Mutating a minibinder against a Planococcaceae phosphatase

The target is a protein-tyrosine phosphatase family protein from Planococcaceae.

Target sequence: MGYDELVKGRIYLGGAADAQEVVDNENIDIVYDVRVNSVQDAEVPACPIVHAAIVERHLADSIEAGATSIKEAYESGRNIFIHCGSGNGRASVMATAVLLELGLANDLESAEQMVKEVRQSANIRPNMHEALEKLYK

Starting binder sequence: DWRGLRVGETAREIVGRYRVEIKLLKRYPEGYAPYAVRFTALDGSAPPLEVIVISAEEVDELLAEAAQ

Modelled complex:
Amino acid sequence: MGYDELVKGRIYLGGAADAQEVVDNENIDIVYDVRVNSVQDAEVPACPIVHAAIVERHLADSIEAGATSIKEAYESGRNIFIHCGSGNGRASVMATAVLLELGLANDLESAEQMVKEVRQSANIRPNMHEALEKLYK
Amino acid sequence: DWRGLRVGETAREIVGRYRVEIKLLKRYPEGYAPYAVRFTALDGSAPPLEVIVISAEEVDELLAEAAQ
């Protein structure tokens, strides 16, 4: 399986190719696509989709905006799939931010470890790590 | 008018074949304001599509595209 469970029954992460499978096999209510310029490229499962791009020139702002939206969805009882292309970069960045927004991790290092534990291929680039530090340290 | 929204408020419009809902998510001190813009086809042909943008200019662009 190309997707991973971050918060049991509630939050999953993976790549774009995993979206149909996770929607088919889990109780997903909403999909967050964090890729840049993917609205026209979306392979659409039968499920609402939010395009919450992590934008290179506004990394911290775009991460925070997406994480705020995911927090609201989670707190309303919705189950979430977060994806980018491969699931290892932007999806892992957003998942890290979400854990901190929800209070499920106490600091950035712990949130990053939680994501890495469920998705060992997670690889957060230095500039995005810097943006996470700006938001959460 | 959606430009007057307070955080958490939603404005609704009909634009082209869509019902469009615009929600202000947060205000930043430096003037950026992220919005969630949700498009629901009036004919029910697809699930809702939502786009999160970080500026009012981007909201204007989305609405202009929807009007076509």

All structures and outcomes here are computed rather than measured, with each effect drawn from a comparison of predicted complexes.

1. Is the L49I, E50R variant predicted to bind worse than its parent, the best design so far? Yes, worse, so the parent stays. In the parent, binder Leu49 rests on target His51, while Glu50 packs on target Val50 and forms backbone hydrogen bonds with target Ile49 and His51, pairing strand with strand. The variant cannot be placed reliably on the target, and neither mutation can be blamed alone.

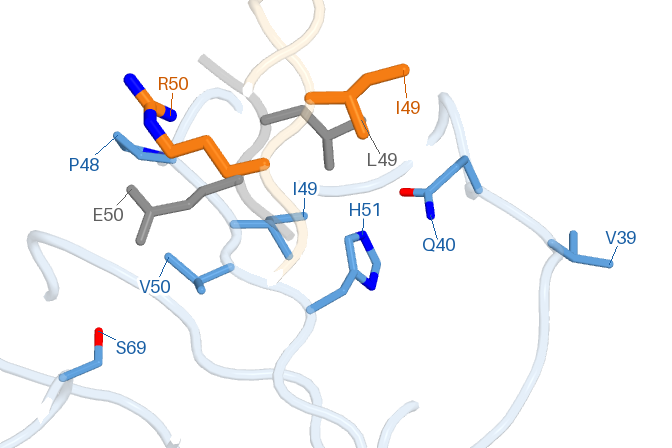
L49I and E50R near target Ile49, Val50 and His51, with old side chains gray, new ones orange and target residues blue. Here and below, any dashes link polar atoms that lie close in one sampled model; the text counts only contacts that most of the models share.

2. Would E65A make this a better or a worse binder? A better one, by prediction, and it joins the parent. Position 65 lies in the binder's helix, where neither glutamate nor alanine touches the target consistently. Alanine suits helices and removes a negative charge, but the contacts do not explain the gain.

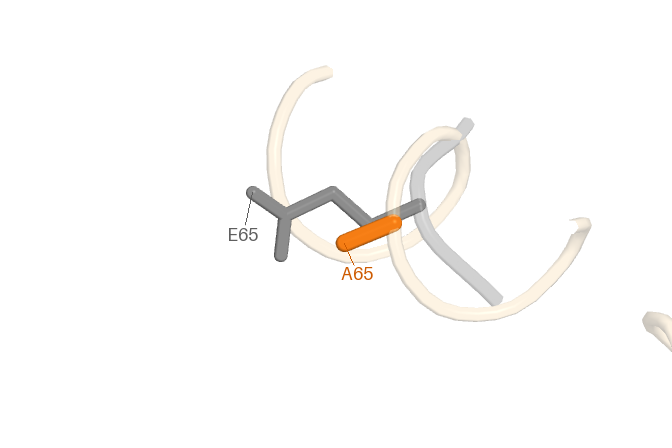
E65A, with no target residue close enough to be drawn.

3. Is L49Q likely to hurt the interaction? No, the predicted interaction stays about the same, and the parent is kept. Binder Leu49 packs on target Ile49 and His51, whereas the polar glutamine only grazes these and Val39. Binder Val51 also loses its packing on target Val39. Close hydrophobic packing at position 49 thus seems dispensable.

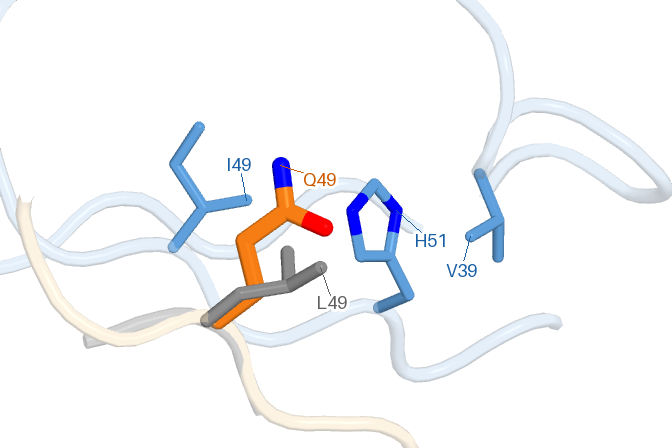
L49Q beside target Val39, Ile49 and His51.

4. Does E50W reduce predicted binding? Yes, sharply, and it is discarded. Where binder Glu50 pairs with the target strand and lies against its Val50, the tryptophan variant has no dependable binding position. Backbone hydrogen bonds need no particular side chain, so the large ring may fit poorly, or glutamate itself may supply something useful.

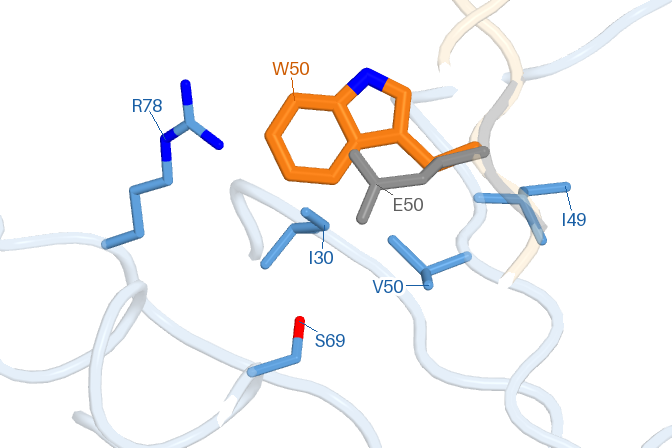
E50W near target Ile30, Ile49, Val50, Ser69 and Arg78.

5. Does E50D hurt the binder's modelled binding? Yes, it does, so Glu50 stays. Aspartate still packs on target Val50 and bonds to the backbone of His51, but the backbone bond to target Ile49 disappears. So do binder Lys23's salt bridge to target Glu72 and binder Pro47's packing on target Ala46. Charge alone is apparently not enough: aspartate is shorter and less suited to strands, which may loosen the pairing.

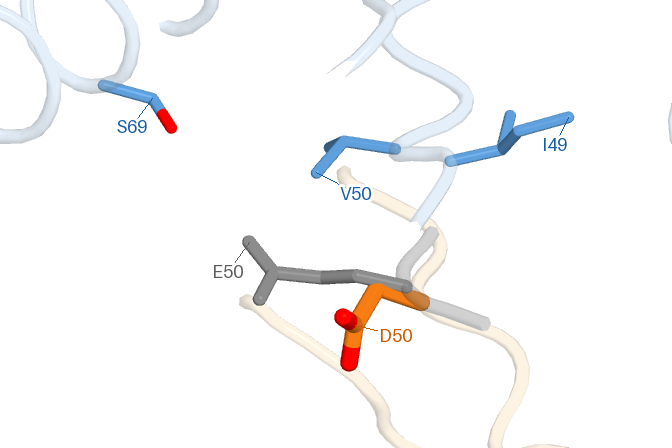
E50D beside target Ile49, Val50 and Ser69.

6. What is the expected outcome of Y28R relative to the parent? A large improvement, which is carried forward. Tyr28, on the binder's second strand, packs against and hydrogen-bonds to target Glu64. Arginine instead forms salt bridges with Asp61 and Glu64, and its positive charge probably suits this acidic face of the target helix better. Binder Ile52 gains packing on target Ala65 and Ser69, although binder Pro47 and Val51 lose touch with target Ala46 and Val39, respectively.

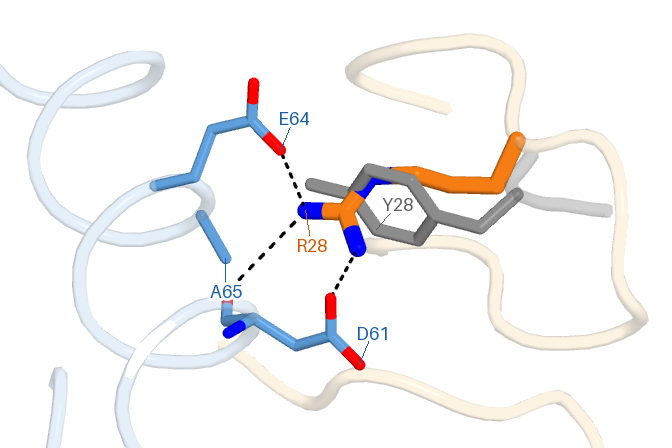
Y28R beside target Asp61, Glu64 and Ala65.

7. Is the L49Y, I54P variant going to bind worse? Yes, far worse in the prediction, and both mutations are dropped. Binder Tyr49 only brushes target Ile49 and His51, giving up leucine's packing on His51, though binder Val51 now reaches that histidine. In the binder's loop, Pro54 loses isoleucine's contacts with target His58 and Asp61, and binder Ile52 leaves target Ser69. Since L49Q is tolerated, the rigid proline is the likelier cause, but it is not tested alone.

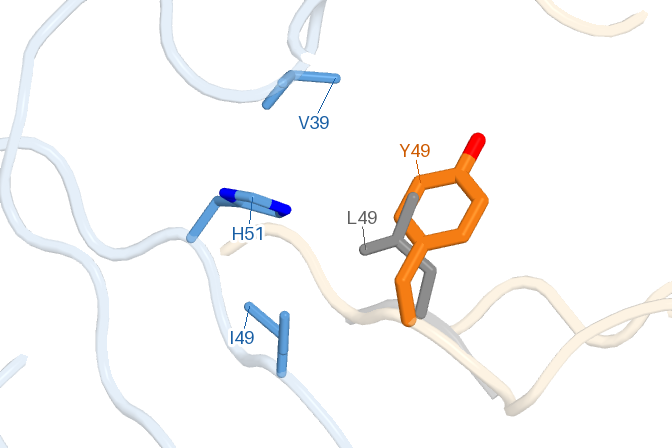
L49Y beside target Val39, Ile49 and His51.

8. Does I54F make for a better or a worse binder? A better binder is predicted, and Phe54 enters the parent. Isoleucine packs on target His58 and Asp61, while phenylalanine covers Val55, His58 and Ser62, suggesting that the broad ring fits this patch well. Binder Pro47 also settles onto target Ala46, Cys47 and Pro48. The gain comes despite losing the salt bridge from binder Lys23 to target Glu72, and the packing of binder Lys26 on target Glu64 and binder Pro34 on target Ala65.

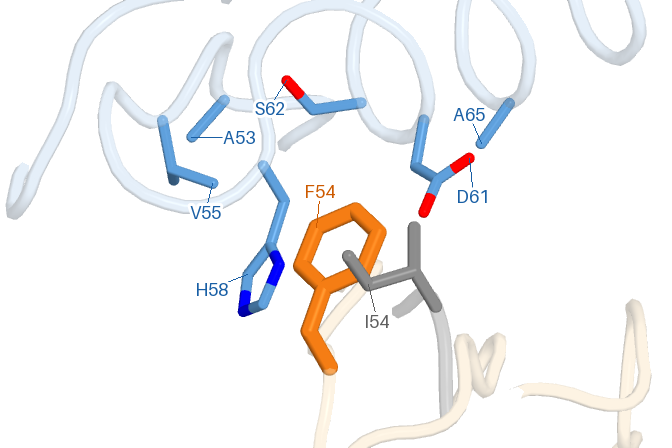
I54F beside target Val55, His58, Asp61 and Ser62.

9. Is L49P with E50D likely to harm the interaction? Yes, the predicted harm is severe, and the parent stands. Binder Leu49's packing on target His51 and Glu50's strand pairing give way to a complex too uncertain to interpret. E50D is already unfavorable alone in an earlier parent. Proline, which lacks a backbone NH and tends to distort strands, may add to the damage.

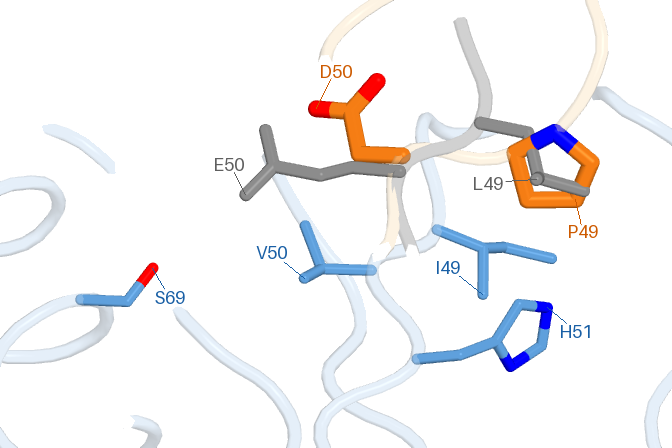
L49P and E50D near target Ile49, Val50, His51 and Ser69.

10. Does I52V reduce binding to the target? Yes, predicted binding falls steeply, so Ile52 is retained. On the binder's pairing strand, isoleucine packs against target Val50, Ala52 and Ala65. Valine keeps the backbone bond to target His51 but packs only on Ala52. It is just one carbon smaller, so that extra reach appears important for spanning the target's strand and helix.

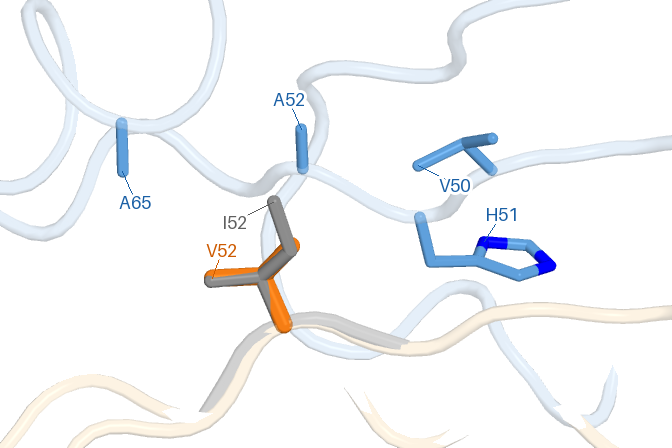
I52V beside target Val50, His51, Ala52 and Ala65.

11. Does D1M hurt binding? No, predicted binding is essentially unchanged, as is the parent. Neither aspartate nor methionine at the binder's N-terminus makes lasting contact with the target, which is consistent with the lack of effect.

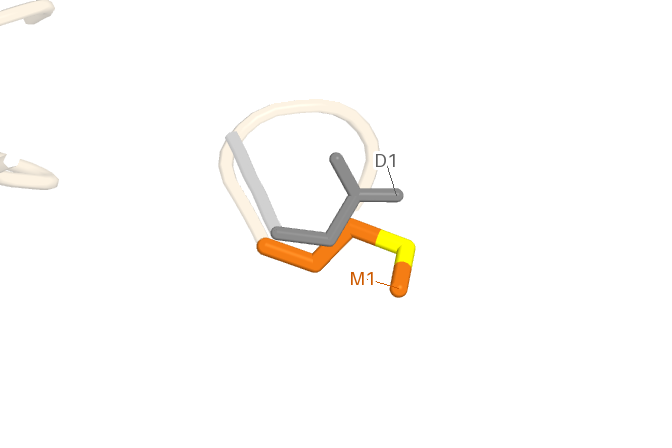
D1M, with no target residue near enough to be shown.

12. How is P34I with L49K expected to compare with the parent? It is likely improved, and both mutations are kept. Pro34, on the binder's third strand, has no stable contact in the parent, whereas isoleucine packs on target Asp61. Binder Lys49 trades leucine's packing on target His51 for a glancing touch on Ile49. Binder Lys26 gains a salt bridge to Asp61, while binder Val51 and Ile52 lose packing on target Val39 and Val50, respectively. Closer engagement of Asp61 may explain the gain, but neither mutation can claim it alone.

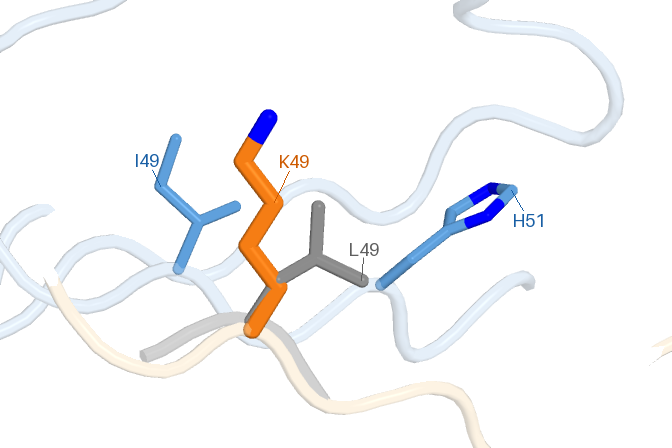
L49K beside target Ile49 and His51.

13. Is the A33S variant predicted to bind worse? No, about equally, and Ala33 stays. Although position 33 lies between binder residues that touch the target, neither alanine nor serine makes steady contact there. The added hydroxyl seems to find no partner on the target.

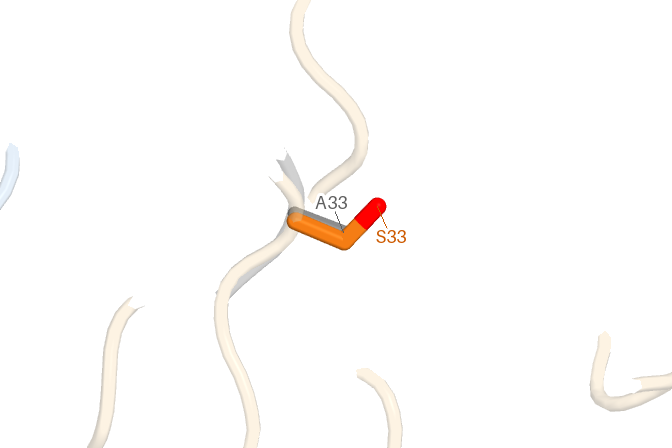
A33S, with no target residue within drawing range.

14. Would I34V with F54L give a better or a worse binder? Neither; predicted binding stays comparable, and the parent is retained. Binder Val34 leaves target Asp61 and just skims Ala65. Leu54 keeps phenylalanine's contacts with target His58 and Ser62 but misses Val55. Meanwhile binder Tyr32 packs on Asp61, and binder Lys49 packs on target Ile49 and hydrogen-bonds to the backbone of Val39. These gains may offset the losses, and an aromatic ring at 54 appears not to be essential.

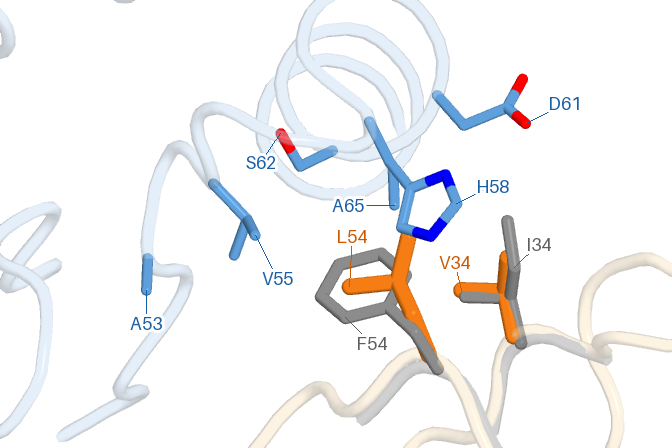
I34V and F54L near target Val55, His58, Asp61, Ser62 and Ala65.

15. Is P47I with E50Y likely to hurt the interaction? Yes, badly according to the prediction, and neither is kept. Binder Ile47 preserves proline's packing on target Ala46, Cys47 and Pro48, and Tyr50 preserves glutamate's strand pairing and packing on target Val50. Binder Lys49 even gains contact with target Val39 and His51, as does binder Val51 with Val39. However, binder Pro48 loses its packing on target Pro48 and its backbone bond to target Ile49. That fraying may matter, but the contacts explain the size of the drop poorly, and neither mutation is isolated.

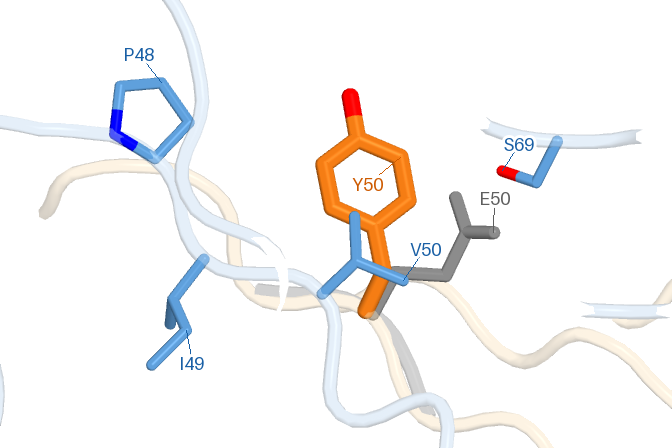
E50Y beside target Pro48, Ile49, Val50 and Ser69.

16. Does P47Y with P48F reduce predicted binding? No, binding holds at about the same level, so the parent remains. Binder Tyr47 keeps the packing on target Ala46, Cys47 and Pro48 and adds a hydrogen bond to Ala46's backbone. Phe48 keeps proline's packing on target Pro48 and backbone bond to Ile49, and also reaches Ile30. Binder Lys49 gains packing on target Ile49 and His51, and binder Val51 on target Val39. The loop seems to accommodate large rings, but the extra contacts bring no clear benefit.

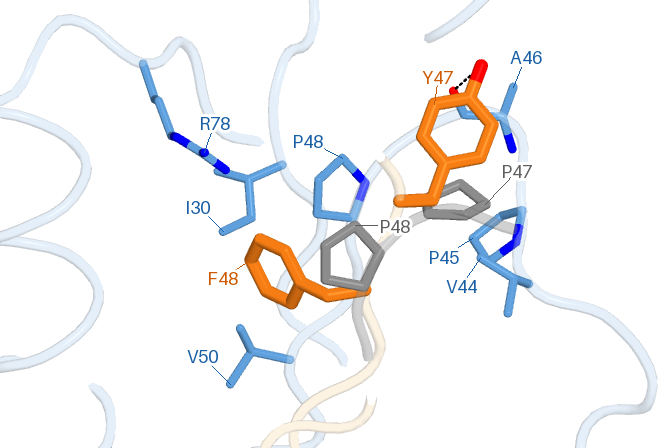
P47Y and P48F near target Ile30, Ala46, Pro48 and Val50.

The best design is variant 12, carrying Y28R, P34I, L49K, I54F and E65A. It is predicted to bind far better than the starting binder, with a confidently modelled interface.

Final binder sequence: DWRGLRVGETAREIVGRYRVEIKLLKRRPEGYAIYAVRFTALDGSAPPKEVIVFSAEEVDELLAAAAQ

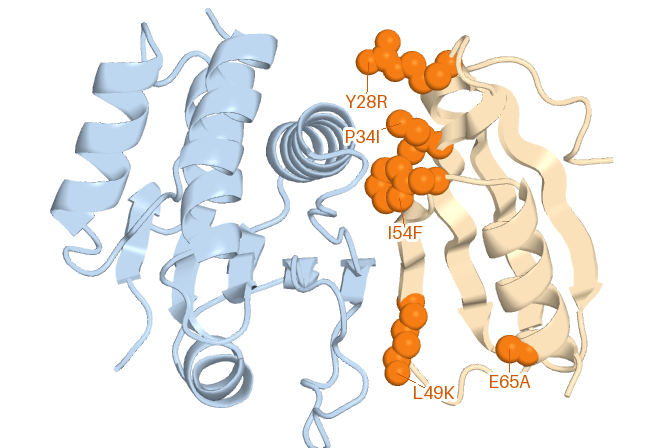
The final complex, with the target pale blue, the binder pale orange and side chains that differ from the start as orange spheres.

For this target, the predictions favor a binder strand whose residues 48, 50 and 52 pair with the backbone of target Ile49 and His51. They favor glutamate at 50, since every variant replacing it fares worse, and isoleucine at 52, reaching target Ala52 and Ala65. Position 54 suits a sizable hydrophobic side chain against target Val55, His58 and Ser62: phenylalanine is preferred to isoleucine, and leucine is tolerated alongside I34V.

The acidic target helix appears to want positive charge. In the final model, binder Arg28 forms a salt bridge with Asp61 and binder Lys26 with Asp61 and Glu64, while binder Tyr32 and Ile34 also engage Asp61. Alanine is favored at binder position 65, for reasons the contacts do not reveal. Position 49 accepts leucine, glutamine or lysine, and 47 and 48 accept prolines or aromatic rings. The predictions argue against replacing Glu50, shortening Ile52 and, less certainly, placing proline at 49 or 54.